User: The target is ribonuclease H from Vibrio.

Target sequence: MKNESSALYIAVTASNLGGGIGLVAYDELGQLIDQQCLPMLGYTSNTDLELIALVDCMQYARDGDVIYTSSDFCVRGFNEWIDTWKKKGWRKSDKKPVANRELWQQVDALRAEKYVEVIRATPSTHQALNEAYNMAKQALSKL

Starting minibinder sequence: MTAVEYYKEKFEEMLEIMKEEVKRNGSGEVSEEYKKEQLYYLLEFRKAQNDERKKELKKKKKQ

Backbone model:
Amino acid sequence: MKNESSALYIAVTASNLGGGIGLVAYDELGQLIDQQCLPMLGYTSNTDLELIALVDCMQYARDGDVIYTSSDFCVRGFNEWIDTWKKKGWRKSDKKPVANRELWQQVDALRAEKYVEVIRATPSTHQALNEAYNMAKQALSKL
Amino acid sequence: MTAVEYYKEKFEEMLEIMKEEVKRNGSGEVSEEYKKEQLYYLLEFRKAQNDERKKELKKKKKQ
Repeated sequence: MKNESSALYIAVTASNLGGGIGLVAYDELGQLIDQQCLPMLGYTSNTDLELIALVDCMQYARDGDVIYTSSDFCVRGFNEWIDTWKKKGWRKSDKKPVANRELWQQVDALRAEKYVEVIRATPSTHQALNEAYNMAKQALSKL
Repeated sequence: MTAVEYYKEKFEEMLEIMKEEVKRNGSGEVSEEYKKEQLYYLLEFRKAQNDERKKELKKKKKQ
């Protein structure tokens, strides 16, 4: 069986009641292979939702997949900040624990188990982010 | 029932429980404990999916 590398697009949207997470997956030939809506009642922070979406997507991902997000927070956390946080015992400069430490620890464990890239993209450069955003809005409507 | 089905059902059940809490309390707020359970079930659902996909990949390599 050939090892396939999927492109995975995640987006979030929030309201005062909660949030929605959208995931859209394409195969190497550019064909749509999956779309998912994840309603998250009570989660109203974009950065919290973006990180949850990343953990969820990394669980979904197979070895060699690429995750696209518009979240600079997630891209920098994945590629830069985790290594620094591990050196400092998962504490900020003020000695308090890193926010959402347990979720970031899951990201760290998942990226050690499988090779996955996390890349910043915009809706203008990647139409599939618009589709992921539409799935996030659909998830929000289920609240 | 598979682990995938179990955790997906628990996630959906938790969502319905939380919706009822919002209706009952009038404030629109949900407890932090329900929010954590919702998140737990989501992540366990995905972990279970990943475990099933790993098993299918191993079967295909043997064929």

All structures and outcomes here are computed predictions, so real binding may differ.

The first design is L15I/K35Q. Binder L15 rests against target P39 and L41, while K35 touches and hydrogen-bonds to target G42 and Y43. How does it stack up against the start?

Model: Behind it in predicted binding, so the start remains the current lead. Q35 keeps the lysine's contacts, but I15 only grazes P39 and L41, suggesting that isoleucine's branching fits this hydrophobic patch less well.

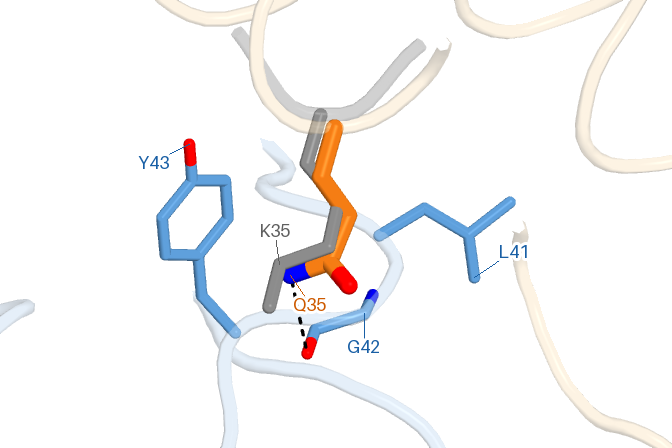
K35Q beside target L41, G42 and Y43, with the old side chain gray, the new one orange and target residues blue. Only one of the repeated predictions is pictured each time, with dashes for its possible hydrogen bonds; a bond that most other predictions lack is treated as absent in the text.

User: Next, K35F/K60L replaces that same lysine and K60, which brushes target M1. What happens to predicted affinity?

Model: It falls sharply, and both changes are dropped. F35 lies against target G42 and Y43 without either hydrogen bond, and L60 makes no lasting contact. An aromatic ring may be too bulky beside this target loop.

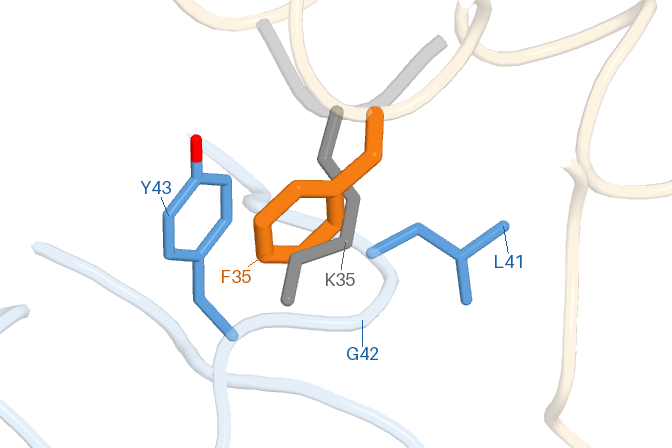
K35F beside target L41, G42 and Y43.

User: In M14I/R46F, M14 has no steady contact, while R46 hydrogen-bonds to target Q36, touches Q59 and forms a salt bridge with D56. Is this a stronger or weaker binder?

Model: Stronger, by prediction, and it becomes the current lead. F46 settles against target L23, Q36, L38, D56 and Y60. Binder L42 now reaches target D56, and binder Q49 hydrogen-bonds to target Q36. The ring's broader packing probably outweighs the lost salt bridge, though I14, still off the interface, could contribute indirectly.

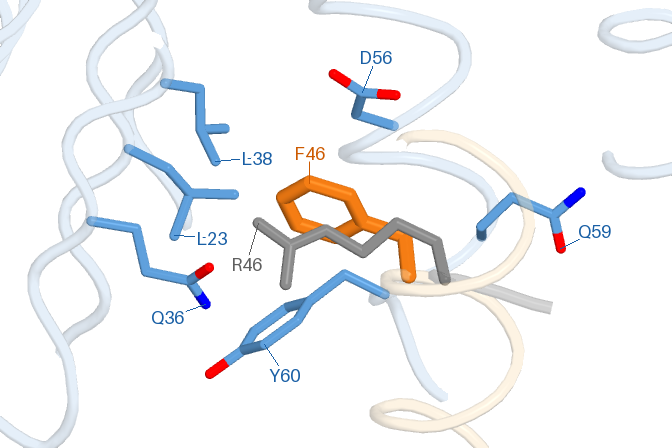
R46F among target L23, Q36, L38, D56, Q59 and Y60.

User: Binder F11 covers target P39 and M40, and Q49 contacts target Q36 and Y60. What does F11H/Q49R do to the strength of the complex?

Model: It weakens the modelled complex, so the lead stands. H11 hydrogen-bonds to the backbone of target P39 but loses M40, while R49 trades its Q36 hydrogen bond for a salt bridge with target D34. Nearby packing also rearranges, leaving the cause unclear.

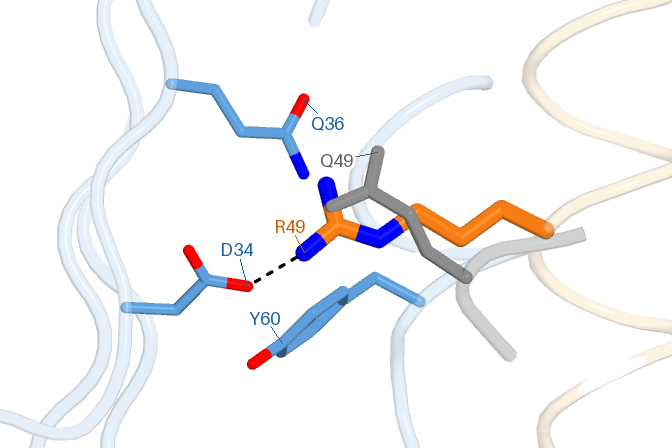
Q49R near target D34, Q36 and Y60.

User: F11R/L43A replaces that phenylalanine along with L43, which leans on target V55. Should I expect a boost in binding?

Model: No, expect little difference, and the lead stays. R11 hydrogen-bonds to the backbone of target P39, and A43 just brushes target D56. New contacts, including binder L39 with target Y43, may offset the lost packing.

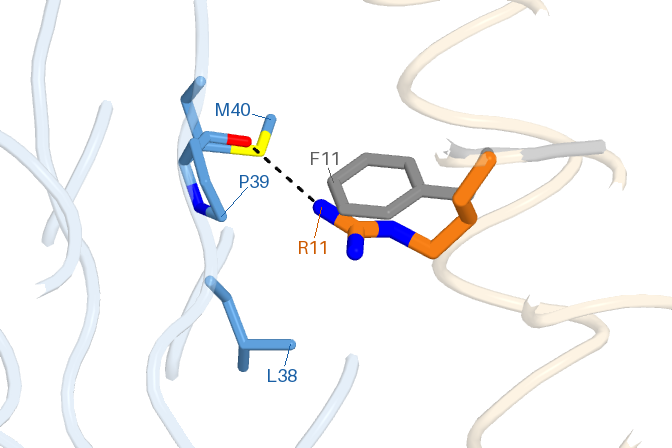
F11R beside target L38, P39 and M40.

User: Binder K35 holds target G42 and Y43, while Q38 touches target M40 and hydrogen-bonds to the L41 backbone. How does K35M/Q38I compare with the current lead?

Model: It is predicted to fall behind and is set aside. Neither new residue keeps a steady contact, and the binder sits in a different pose. Removing both polar side chains together may loosen its hold on this stretch.

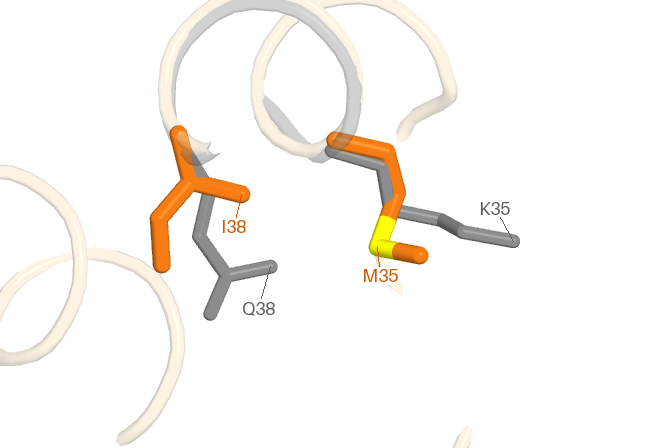
K35M/Q38I with the old binder laid onto the new pose and no target residue close enough to draw.

User: K35V/K61H changes the lysine beside target G42 and Y43, plus K61, which has no regular partner. How does predicted affinity respond?

Model: It holds steady, leaving the lead in place. V35 loses target G42 but keeps its packing and backbone hydrogen bond with Y43, and H61 hydrogen-bonds to target E4. Either the G42 bond is dispensable or the new one compensates.

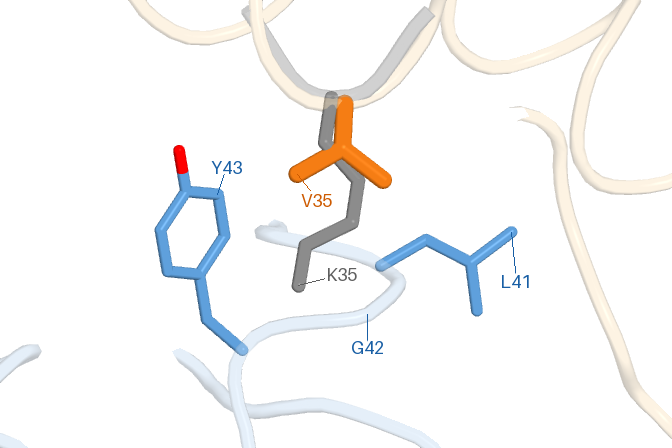
K35V beside target L41, G42 and Y43.

User: Q38V/F46K removes the glutamine on target M40 and L41 and the ring that spans target L23, L38 and Y60. Stronger or weaker?

Model: Neither, it is predicted to be about on par, and the lead is kept. V38 loses contact, K46 hydrogen-bonds to target Q36, and the pose shifts. Binder F11 leaves target P39 and M40, while binder V22 and L39 gain packing, which may balance the losses.

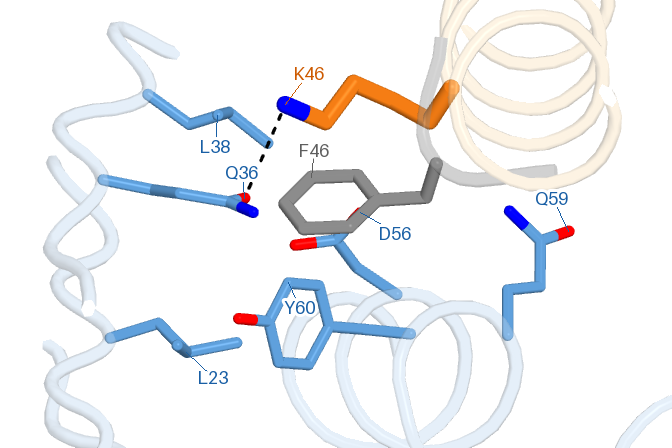
F46K among target L23, Q36, L38, D56 and Y60.

User: Binder V22 only skims target L41, and K35 bonds to target G42 and Y43. What does V22M/K35W do to the complex?

Model: It greatly weakens predicted binding and is discarded. M22 gains contact with target L41 as binder V30 loses it. W35 touches target G42 but gives up Y43 and both hydrogen bonds, again suggesting a poor fit for large rings.

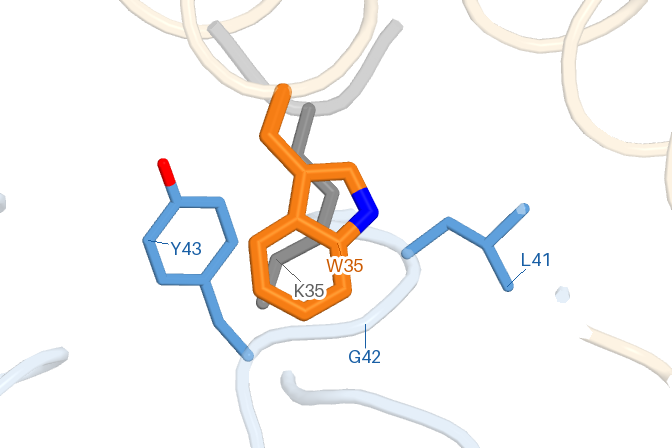
K35W beside target L41, G42 and Y43.

User: F45Y/F46R changes F45, which grazes target Q36 and L38, and returns the broadly packed F46 to arginine. Should I expect a boost?

Model: No, expect a decline, so the lead stands. Y45 has no stable contact. R46 recovers the salt bridge with target D56 but misses L23 and Y60, and binder Q49 loses its bond to target Q36. Charge pairing seems not to repay those losses.

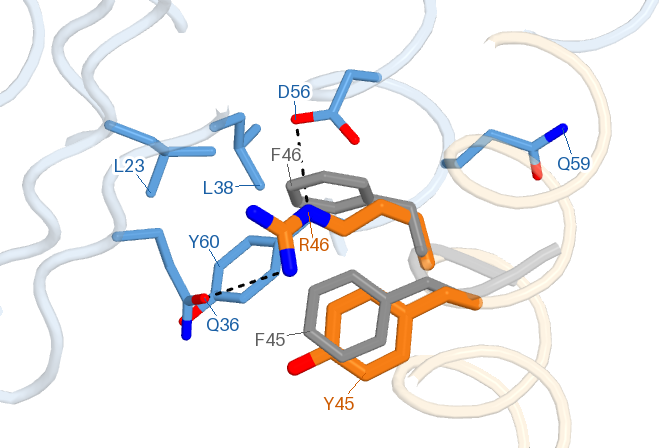
F45Y/F46R near target Q36, L38, D56, Q59 and Y60.

User: V30A/F46R pairs that reversal with shortening V30, a binder loop residue resting on target L41. How does it stack up?

Model: Behind the current lead in the predictions, so it is dropped. A30 loses contact, R46 pairs with target D56, and binder Q49 again loses its hydrogen bond. Both reversals point toward phenylalanine over arginine, although neither isolates that change.

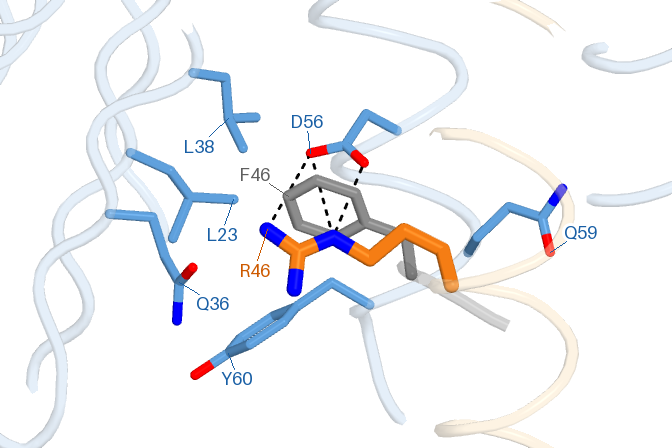
F46R near target Q36, L38, D56, Q59 and Y60.

User: Binder L42 sits against target L38, M40 and D56, with F45 lightly touching target Q36 and L38. Describe the effect of L42Y/F45Y on predicted affinity.

Model: It falls steeply, and the lead is unchanged. Y42 adds target I52 and a hydrogen bond to D56, and Y45 meets target L38, but binder F46 loses target L23. The contacts alone don't explain so large a drop, though crowding is possible.

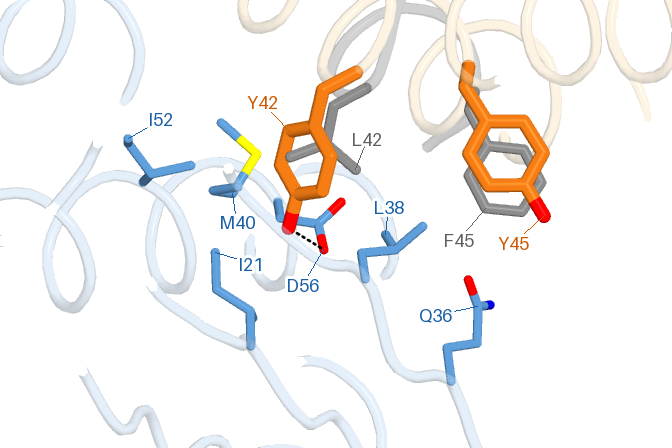
L42Y/F45Y among target Q36, L38, M40, I52 and D56.

User: L42F/R53L replaces the same leucine and R53, which hydrogen-bonds to target S6 and Y60, lies against the like-charged R62 and pairs with D65. Stronger or weaker?

Model: Far weaker, as modelled, so neither change is kept. F42 adds target I52, but L53 loses all the arginine's contacts, and binder F11 and V30 lose their packing. Both the ring's bulk and the missing polar network could be responsible.

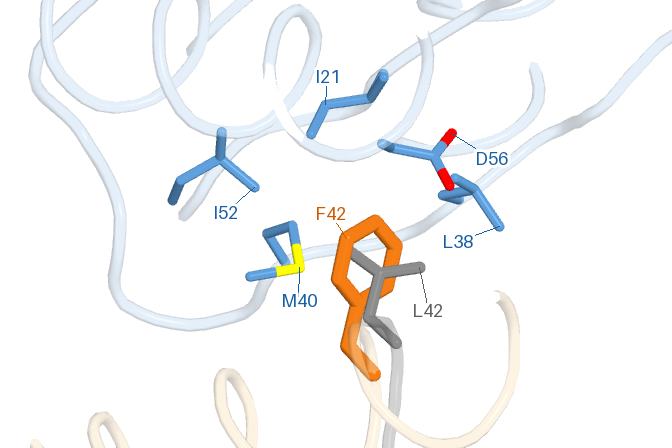
L42F among target I21, L38, M40, I52 and D56.

User: L42A/F45Y shrinks the leucine on target L38, M40 and D56 and alters the lightly engaged F45. What does that do to the complex?

Model: Nothing notable to its predicted strength, so the lead stays. A42 only skims those residues, and Y45 hydrogen-bonds to target Q36. This design differs from L42Y/F45Y only at binder position 42, so alanine suits that site much better than tyrosine, probably because space is tight.

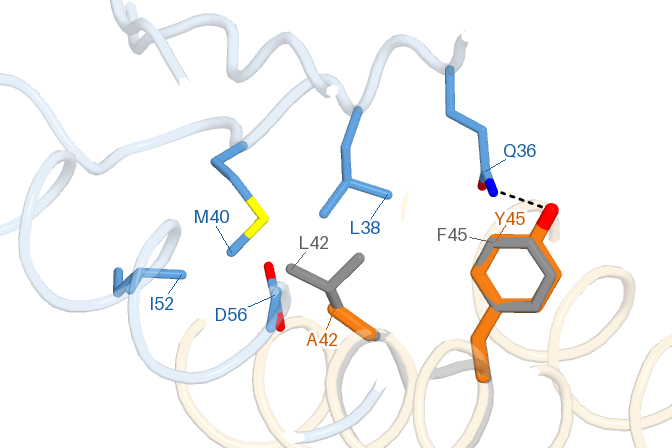
L42A/F45Y among target Q36, L38, M40, I52 and D56.

User: Binder Q38 contacts target M40 and the L41 backbone, and N50 rests on target Q59. Should I expect Q38M/N50G to boost binding?

Model: Yes, a boost is predicted, and this becomes the current lead. M38 gives up the hydrogen bond and lies against target M40 and Y43. G50 hardly touches the target, but binder R53 gains a backbone hydrogen bond to target R62, which binder L57 now contacts too. Flexible methionine may suit the hydrophobic patch, and glycine may let the helix approach more closely, but their contributions can't be separated.

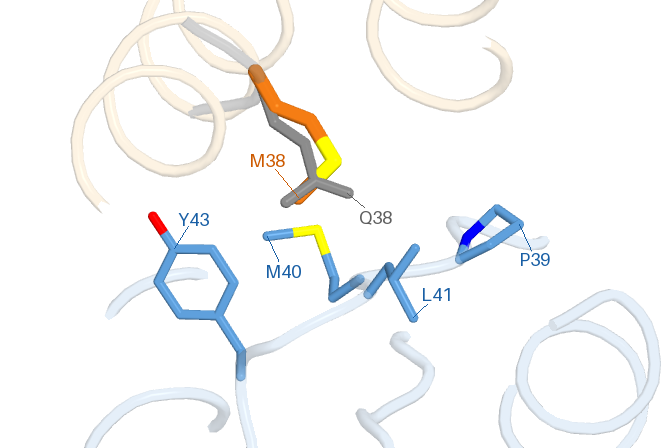
Q38M beside target P39, M40, L41 and Y43.

User: In Q49R/Q63N, Q49 contacts target Q36 and Y60, while Q63 has no steady partner. How does it compare with the new lead?

Model: Roughly level in predicted binding, so it isn't adopted. R49 forms salt bridges with target D34 and D56, and N63 stays free. Binder F46 loses target Q36 and Y60, perhaps cancelling the benefit.

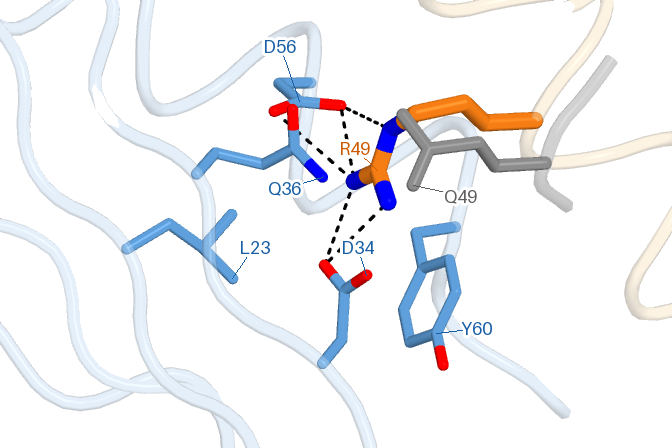
Q49R near target L23, D34, Q36, D56 and Y60.

User: Binder K19 hydrogen-bonds to the backbone of target K142 and touches L143, while binder L43 meets target V55. What happens to predicted affinity with K19S/L43V?

Model: It holds steady, and the lead carries on. S19 merely brushes target L41, while V43 touches target V55 and Q59. The lysine's hold on the target's tail appears expendable.

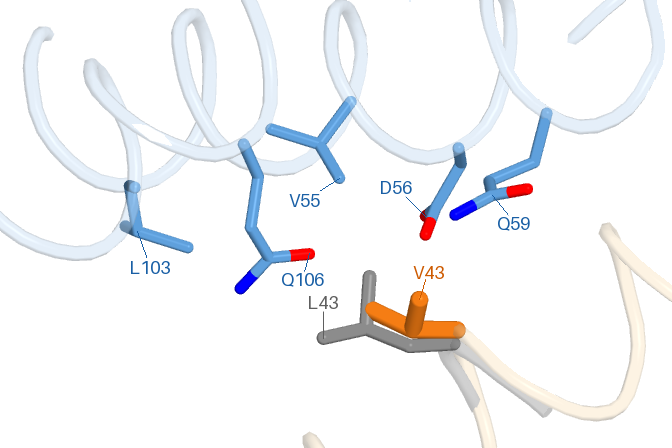
L43V near target V55, D56, Q59, L103 and Q106.

User: L42R/L57Y replaces the leucine on target L38, M40 and D56 and the one on target R62. Stronger or weaker?

Model: Weaker, by prediction, so the lead stands. R42 keeps target L38 and M40 and forms a salt bridge with D56, and Y57 still meets R62. Binder F11 moves from target M40 to L38. A larger residue at binder position 42 may again disturb the fit.

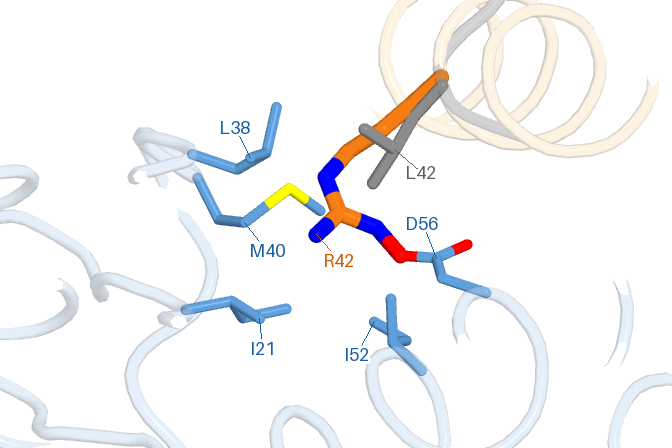
L42R among target I21, L38, M40, I52 and D56.

User: Binder K35 bonds to target G42 and Y43, and G50 grazes target Q59 and Y60. What does K35Q/G50T do to the complex?

Model: It weakens predicted binding greatly and is dropped. Q35 preserves the lysine's contacts. T50 hydrogen-bonds to the backbone of target Q59, but binder R53 loses its backbone bond to target R62, and binder L57 loses its contact there. Threonine may prop the helix away, though K35Q appears in two declines and could share the blame.

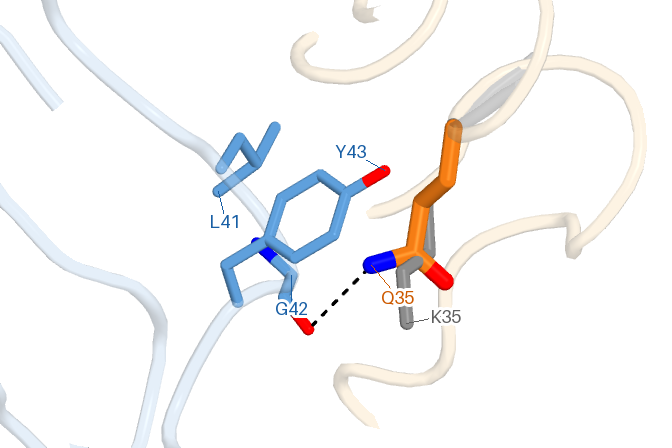
K35Q beside target L41, G42 and Y43.

User: Which design is best overall, and what does this target want from a binder?

Model: The best is M14I/Q38M/R46F/N50G, predicted to bind far better than the start, with a confidently modelled interface.

Its sequence: MTAVEYYKEKFEEILEIMKEEVKRNGSGEVSEEYKKEMLYYLLEFFKAQGDERKKELKKKKKQ

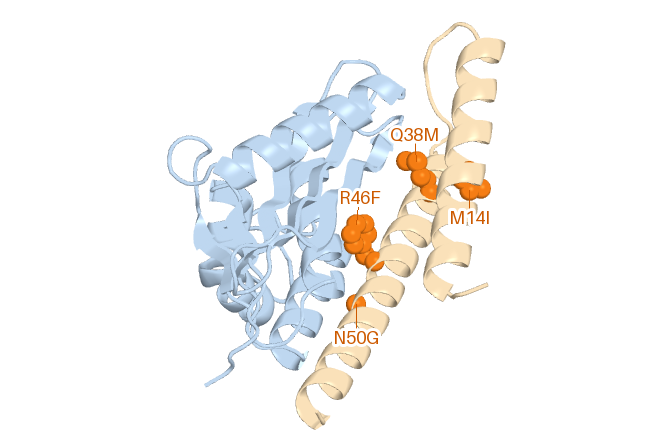
The final complex, with the target pale blue, the binder pale orange and side chains that differ from the start as orange spheres.

The predictions favor hydrophobic cover for the target's L38 to Y43 stretch, supplied by binder F11, L15, M18, V30, M38 and L42. Beside it, they prefer phenylalanine to arginine at binder position 46, even with the target's acidic D56 nearby. Farther along, they favor a tiny residue at 50, apparently helping binder R53 and L57 engage target R62, with R53 also bonding to target S6, Y60 and D65.

Binder position 35 does well with lysine and tolerates valine, while 42 takes leucine or alanine. The predictions discourage aromatic rings at either site, arginine at 42 and threonine at 50, and an added salt bridge is no assurance of a gain. Because the changes come in pairs, most of these single-position preferences remain inferences.